The target was pseudouridine synthase B from Microsporidia.

Target sequence: MKSLFNKVEISSSCCLGKKDKRDINKQLGYEVLEKNETYMVHRCKNKASLISLGGSAILFCLNRKYFPTIRYLEGHGGGFYEVFLDEGALEPLCRGADVMIPGVLKYKDLIKKGFEAGDTIVVRIIGKSIVAVGEAIVGLKDMEASSRGVGIEVYHRVGDGLYTERQL

Starting nanobody, numbered sequentially along the chain: QVQLQESGGGLVQAGGSLRLSCAASGFTSDLYSMGWYRQAPGKEREFVAWIGSFGNTQYADSVKGRFTISRDNAKNTVYLQMNSLKPEDTAVYYCARFDIEGFKSNLYWGQGTQVTVSS

Predicted structure:
């Protein structure tokens, strides 16, 4: 699988500071990090960072931008934009493919809230589970105007090392 | 001042090859994805090839097996090797870059380079 998290290799860990906790929540627009909980920061060899609670990774960070893990989303609903794909998308995603615009548009009527380029996107298989987390390359209106090309850059997907590692 | 500069276009006989380059300047992030789109006269811009932040590649069906996208991070340049060219490949080819800068991400476009494939 071609993925950022093919393997999770941690080089260092430290406690997450109170100021950083507030800044991360502000960036996400959702209170993911609770005031009274203690979180760890893990720097990875692949230049990503992870935030964990009780050994479970709940966020990953790329170039100071934070994203939820699939494991976190399985236990917590709402707060992020979602797109919906049919089961035919599973094999390409497992091979490391990004999400193409036609795939997003096929089920656009299920999308509850329009997104812009750079928004965090949760990818769900219709009637089933969350399978990927990534970033919109183009906004939903732009996808509808030009319905070809790569729509979502996928960073984290079911079956990658970040998903399969239950404890850090 | 971020900038994308395409080069390597031109006139080529059917069956021939060309290599397009897209040099990026002014970008500070190491985390980006880039790709190529093309637009023939009177047609919509269409996807050609994409290389993701971690080296994953995707291709339009019409170019699979003939075109190869690659990246040279030392030169901050992405390439499109186009083999077995057909008249249908005639278009203006545009470079596109998706880049994370701090907490904000942006899509950038080059000016385009003409590729003409004669019979």
């Amino acid at each position: 699988m071609k993925s950022l998290f093919n393997k999770v290799e941690i080089s260092s860990s430290c406690c997450l500071g109170k100021k950083d906790k507030r800044d991360i929540n502000k960036q996400l627009g959702y209170e993911v990090l609770e005031k009274n909980e203690t979180y760890m920061v893990h720097r990875c060899k692949n230049k990503a960072s992870l935030i964990s609670l009780g050994g479970s990774a709940i966020l990953f960070c790329l170039n100071r931008k934070y994203f939820p893990t699939i494991r976190y989303l399985e236990g917590h609903g709402g707060g992020f934009y979602e797109v919906f794909l049919d089961e035919g998308a599973l094999e390409p995603l497992c091979r490391g493919a990004d999400v193409m615009i036609p795939g997003v548009l096929k089920y656009k009527d299920l999308i509850k809230k329009g997104f812009e380029a750079g928004d965090t996107i949760v990818v769900r298989i219709i009637g089933k589970s969350i399978v990927a987390v990534g970033e919109a390359i183009v906004g939903l209106k732009d996808m509808e105007a030009s319905s070809r090309g790569v729509g979502i850059e996928v960073y984290h997907r079911v079956g990658d090392g970040l998903y399969t590692e239950r404890q850090l | 001042q971020v900038q994308l500069q395409e080069s390597g276009g031109g006139l080529v006989q059917a069956g021939g090859s060309l290599r397009l380059s897209c040099a990026a300047s002014g970008f500070t992030s190491d985390l980006y994805s880039m790709g190529w789109y093309r637009q023939a006269p009177g047609k919509e811009r269409e996807f050609v090839a994409w290389i993701g932040s971690f080296g994953n590649t995707q291709y339009a069906d019409s170019v699979k097996g003939r075109f190869t996208i690659s990246r040279d991070n030392a030169k901050n340049t992405v390439y499109l090797q186009m083999n077995s060219l057909k008249p249908e490949d005639t278009a203006v080819y545009y470079c596109a870059r998706f880049d994370i800068e701090g907490f904000k991400s942006n899509l950038y476009w080059g000016q385009g380079t003409q590729v003409t494939v004669s019979s």

All structures and outcomes were computed rather than measured, with changes in binding judged by the score a structure prediction model gave each variant's interface.

Trial 1 made the substitutions S53N and Q58F in the binder's CDR2. S53 had hydrogen-bonded to target E153, while Q58 had rested against target D98 and bonded to its backbone. The variant was inferior to the starting design by the score and was dropped. It could not be placed reliably on the target. Phenylalanine lacks glutamine's hydrogen-bonding amide, which may have mattered, but either substitution could have been responsible.

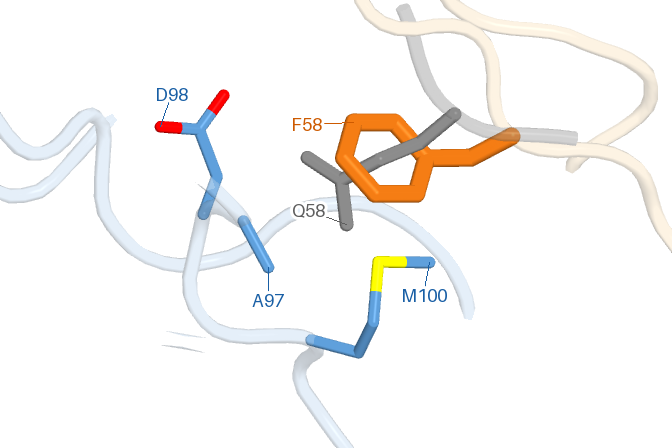
Q58F beside target A97, D98 and M100, with the old side chain gray, the new one orange and target residues blue. Here and below, any dashes link polar atoms that lie close in one sampled model; some don't hold up in repeat predictions, and the text doesn't count them.

Trial 2 combined S53D, again at the serine bonded to target E153, with F98G in CDR3, where the ring had covered target E135, A136 and I137. By the score this pair was far inferior, and it was discarded. No dependable pose emerged. Aspartate would plausibly be repelled by the glutamate, and glycine would leave a gap where the ring had been.

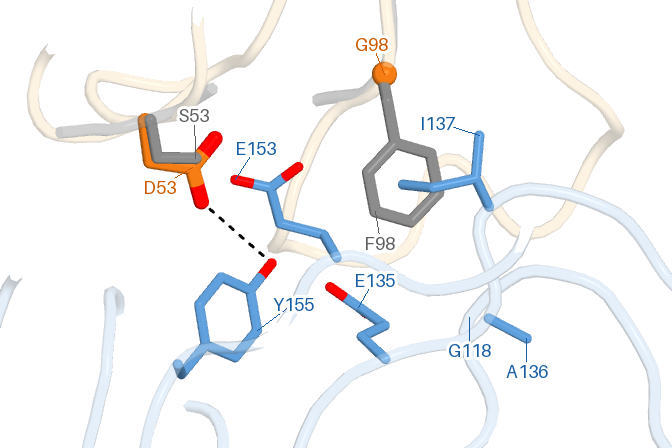
F98G and S53D with target E135, A136, I137 and E153.

Trial 3 introduced S105I alone, replacing a CDR3 serine that had hydrogen-bonded to target E135. The result was far inferior by the score, so the start remained the running best. The binder's placement was uncertain, leaving no contacts to explain the drop. A branched, nonpolar side chain may have fitted poorly with the rest of this particular interface.

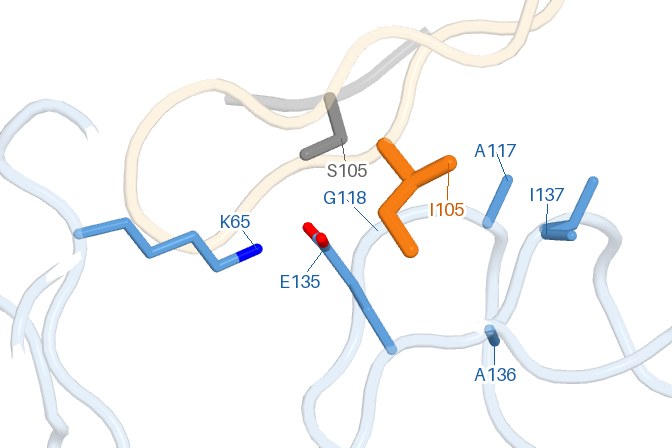
S105I laid onto the earlier design's pose, near target A117, G118, E135 and I137.

Trial 4 paired S105K with L107Y in CDR3, changing the serine bonded to target E135 and a leucine that had leaned on target I137. The score was essentially unchanged, and neither substitution was kept. Binder K105 lay against target A117 and G118 and bonded to the A117 backbone, while binder Y107 still met target I137. Elsewhere, binder F54 reached target Y155, and binder N56 lost its bond to the backbone of target G96. Gains and losses may have cancelled.

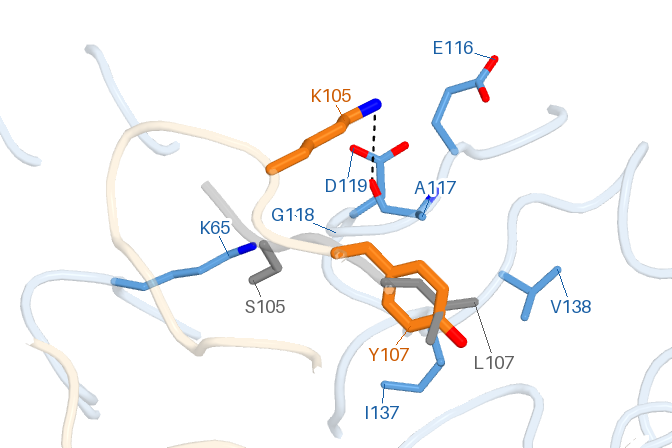
S105K and L107Y with target A117, G118 and I137.

Trial 5 made G52K in CDR2, where the glycine had only grazed target D98 and E153. This variant was superior by the score and became the running best. The lysine lay along target D98, formed a salt bridge with it and hydrogen-bonded to the backbone of target V154. Binder I100 added contacts with target K65 and F67, and binder F103 with target R64. A positive charge in this acidic patch probably outweighed the bonds lost between binder S53 and target E153 and between binder S29 and target N63.

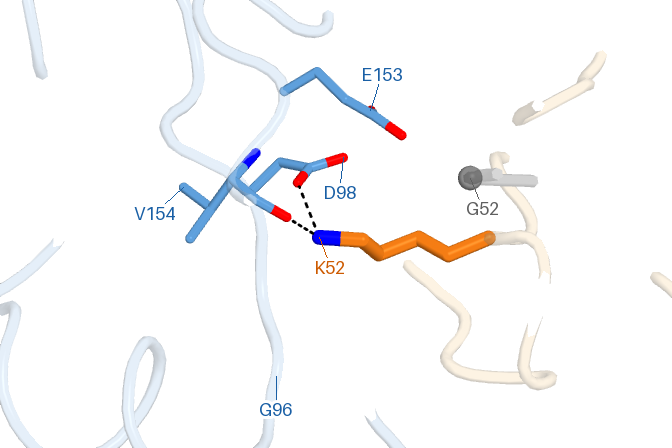
G52K among target G96, D98, E153 and V154.

Trial 6 replaced two binder aromatics through F54R and F103I. In the running best, F54 in CDR2 had touched target S3 and L4, and F103 in CDR3 had touched target R64. The pair proved far inferior by the score and was set aside. With no trustworthy pose the cause stayed open, although arginine would be a poor partner for a leucine, and isoleucine lacks a ring's flat face.

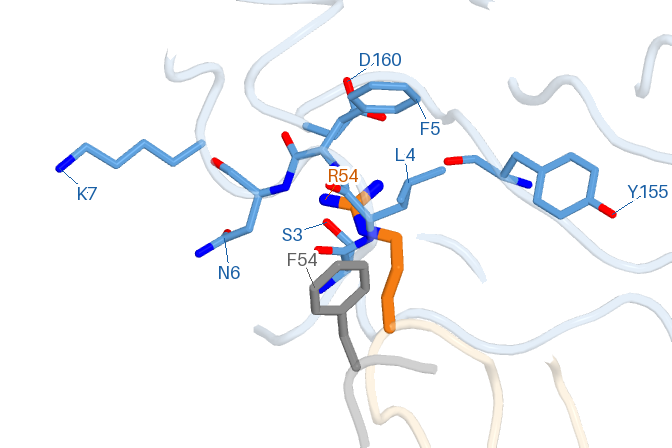
F54R overlaid on the earlier design's pose, near target S3, L4 and Y155.

Trial 7 tested S33Y with F103W. S33 in CDR1 had hydrogen-bonded to target E153, and binder F103 had lain against target R64. The score put this variant far below the running best, which stood. The prediction did not settle on a binding mode. Both substitutions added bulk, so crowding was a possible cause.

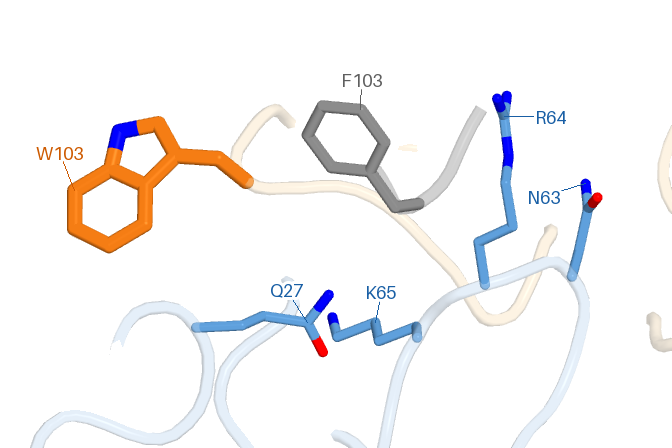
F103W on the earlier design's pose, with target Q27, N63, R64 and K65.

Trial 8 brought F98A and F103P into CDR3. F98 had contacted target E135, I137 and E153, and F103 had contacted target R64. Far inferior by the score, the variant was not carried forward. Its position on the target was unresolved. Removing both rings probably cost packing surface, and proline may also have distorted the loop.

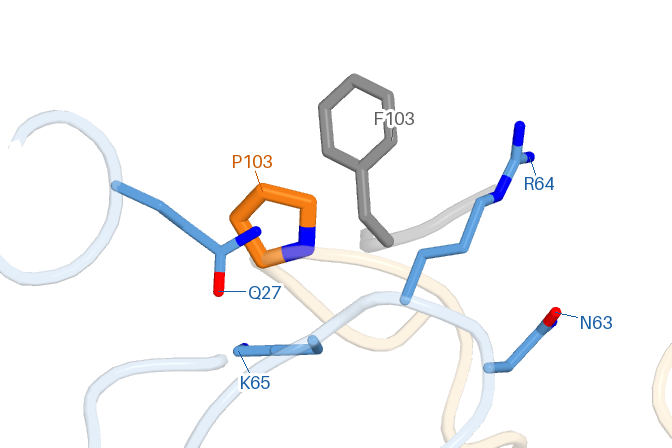
F103P superimposed on the earlier design's pose, beside target Q27, R64 and K65.

Trial 9 joined S29T in CDR1 to E101R in CDR3, at positions that had each only brushed target N63. The outcome was far inferior by the score, and the G52K design stayed the running best. No reliable complex was predicted, and the faint original contacts did not explain so large a fall.

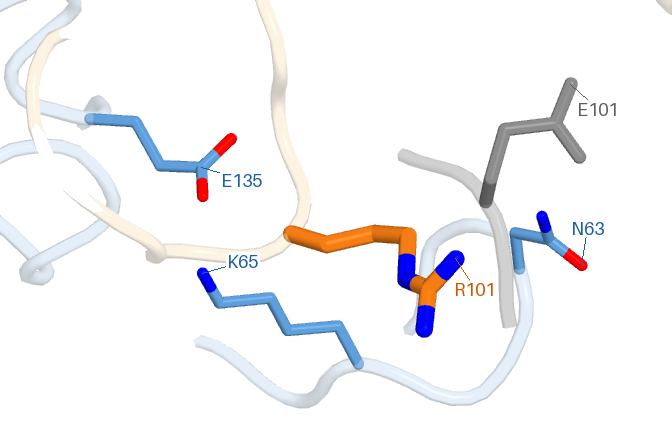
E101R laid onto the earlier design's pose, near target N63, K65 and E135.

Trial 10 combined the reversion K52G with I100R in CDR3. Binder K52 had engaged target D98 and the V154 backbone. Binder I100 had sat against target L62, N63, K65 and F67, with a backbone bond to N63. By the score the variant was superior, and it became the running best.

R100 kept contact with target N63, formed a salt bridge with target E135 and hydrogen-bonded to target Y155. Binder S29 and S53 regained their earlier bonds, while those from binder W50 to target E153 and from binder S105 to target K65 were lost. Because this design differed from the start only by I100R, its advantage over the start belonged to the arginine, probably through polar partners that isoleucine could not satisfy.

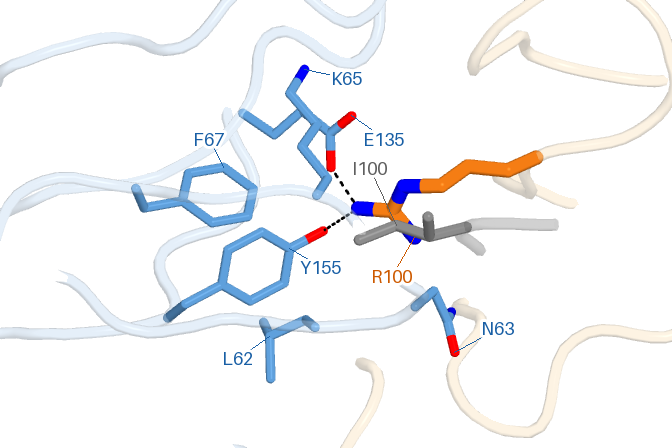
I100R with target L62, N63, E135 and Y155.

Trial 11 made R100F, exchanging the binder arginine that had reached target N63, E135 and Y155. Phenylalanine was far inferior by the score, so arginine was retained. The ring settled against target L62, N63 and E135, with a backbone bond to N63, but the salt bridge and the bond to target Y155 were gone. Binder S29 also lost its bond to target N63. The comparison suggested that this site rewarded charge and hydrogen bonding more than nonpolar bulk.

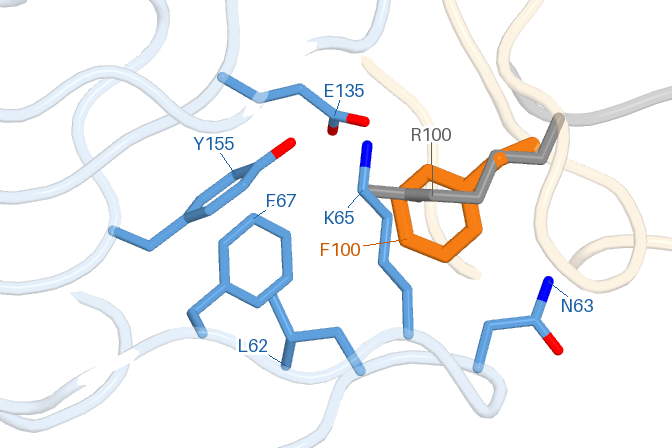
R100F beside target L62, N63, E135 and Y155.

Trial 12 introduced L107P at the CDR3 leucine that had rested on target I137. This substitution was far inferior by the score and was dropped. Proline made no persistent contact with the target. Other contacts shifted too: binder F47 traded target V150 for R148, binder Q58 gained target M100 and V150, and binder Y37 left target G149. Losing the nonpolar contact, perhaps along with a strained backbone, may have changed how the binder sat.

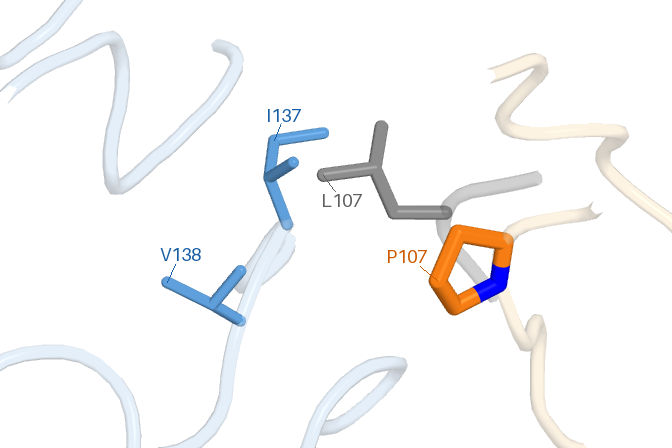
L107P next to target I137 and V138.

Trial 13 coupled S33Y with G55Y. Binder S33 had bonded to target E153, and G55 in CDR2 had scarcely reached target K2. The running best held, as the variant was far inferior by the score. It yielded no credible pose. Both variants containing S33Y had now fared badly, which hinted at limited room beside target E153, though neither tested that substitution alone.

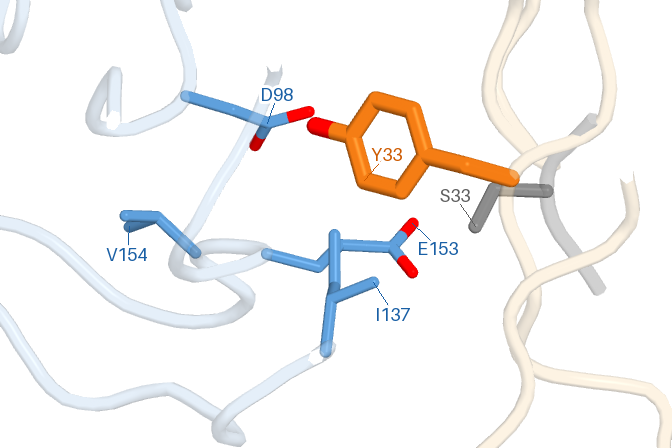
S33Y overlaid on the earlier design's pose, with target D98, I137, E153 and V154.

Trial 14 made S53T and S105I, at binder serines that had hydrogen-bonded to target E153 and E135, respectively. The pair was superior by the score, and both entered the running best. T53 preserved the bonds to target E153, while I105 nestled against target A117, G118, E135 and I137. Binder F103 gained target K65, although binder S29, L31 and Y37 lost contacts.

S105I had been far inferior in trial 3, so its setting evidently mattered. With binder R100 now pairing with target E135, the serine's bond may have become dispensable, leaving isoleucine free to add packing. S53T could also have contributed, and the trial did not separate the two.

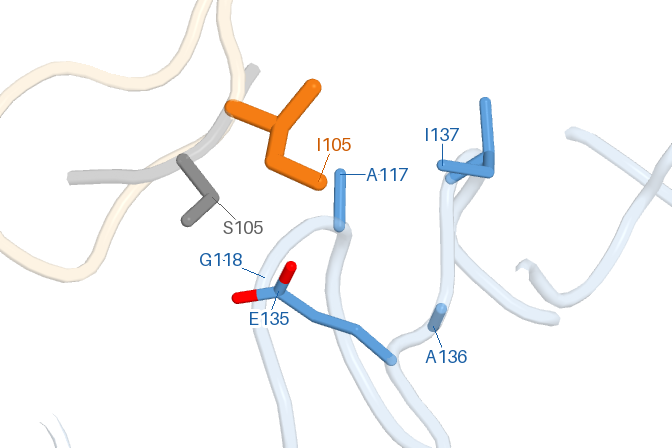
S105I among target A117, G118, E135, A136 and I137.

Trial 15 altered CDR2 with F54V and N56Y. F54 had contacted target L4, L62 and Y155, and N56 had hydrogen-bonded to target D98. By the score the variant was inferior, and it was not kept. Valine reached only target L4, while tyrosine lay against target G96 and A97 without the bond to D98. Either loss could have accounted for the decline, which came despite binder L31 regaining target L62.

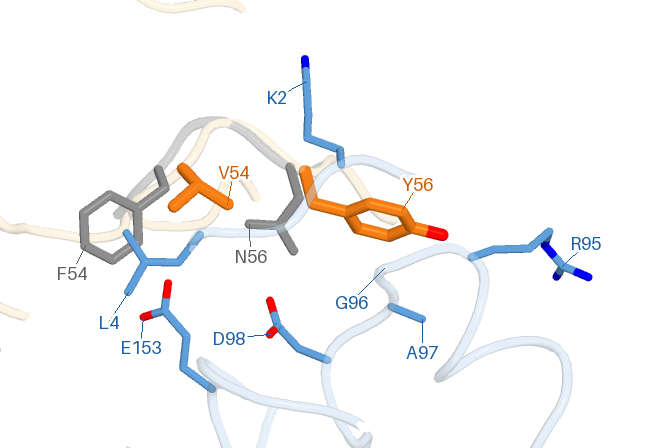
F54V and N56Y with target L4, G96, A97 and D98.

Trial 16 tested D99E at a CDR3 position that had made no lasting contact with the target. The variant was about level with the running best by the score, and aspartate stayed. Glutamate likewise found no steady partner, consistent with a conservative change that left the interface alone.

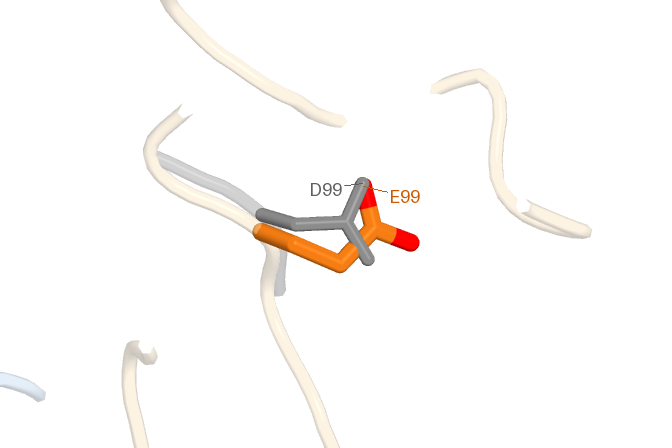
D99E, with no target residue close enough to be drawn.

The best design overall came from trial 14 and carried S53T, I100R and S105I. It was far superior to the start by the score, and its interface was predicted with confidence.

Final sequence: QVQLQESGGGLVQAGGSLRLSCAASGFTSDLYSMGWYRQAPGKEREFVAWIGTFGNTQYADSVKGRFTISRDNAKNTVYLQMNSLKPEDTAVYYCARFDREGFKINLYWGQGTQVTVSS

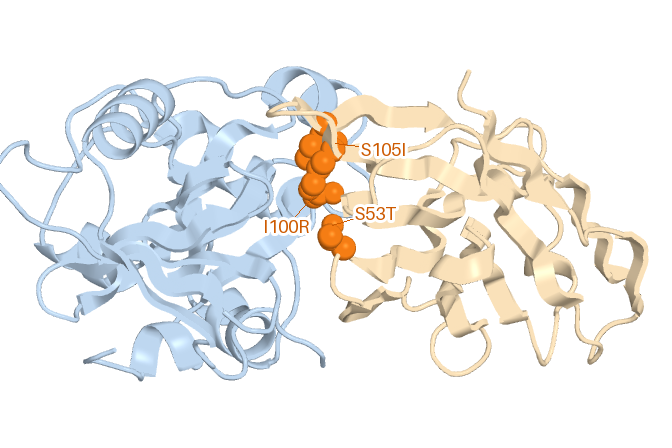
The whole final complex, with the target pale blue, the binder pale orange and side chains that differ from the start as orange spheres.

The predictions favored a binder that met the target's acidic strand residues with polar partners and surrounded them with packing. The clearest preference was for arginine at binder position 100, which in the final model formed salt bridges with target E135 and E153 and bonded to target Y155. A small hydroxyl side chain at binder position 53 suited target E153, while binder W50, N56 and Q58 supplied hydrogen bonds to target D98. Lysine at binder position 52 offered another route to that aspartate, but was never combined with R100.

The modelled packing centered on target I137, met by binder W50, F98 and I105, although isoleucine at 105 was favored only alongside T53 and R100. Binder aromatics covered the surrounding surface: F54 on target L4, L62 and Y155, F103 on target Q27 and K65, and framework F47 on target M100 and G149. Framework E44 added a salt bridge to target R148.

The predictions disfavored phenylalanine at binder position 100 and proline at 107. On the weaker evidence of paired substitutions, they also argued against replacing binder F54, F98 or F103, putting tyrosine at 33 or 56, or placing asparagine or aspartate at 53.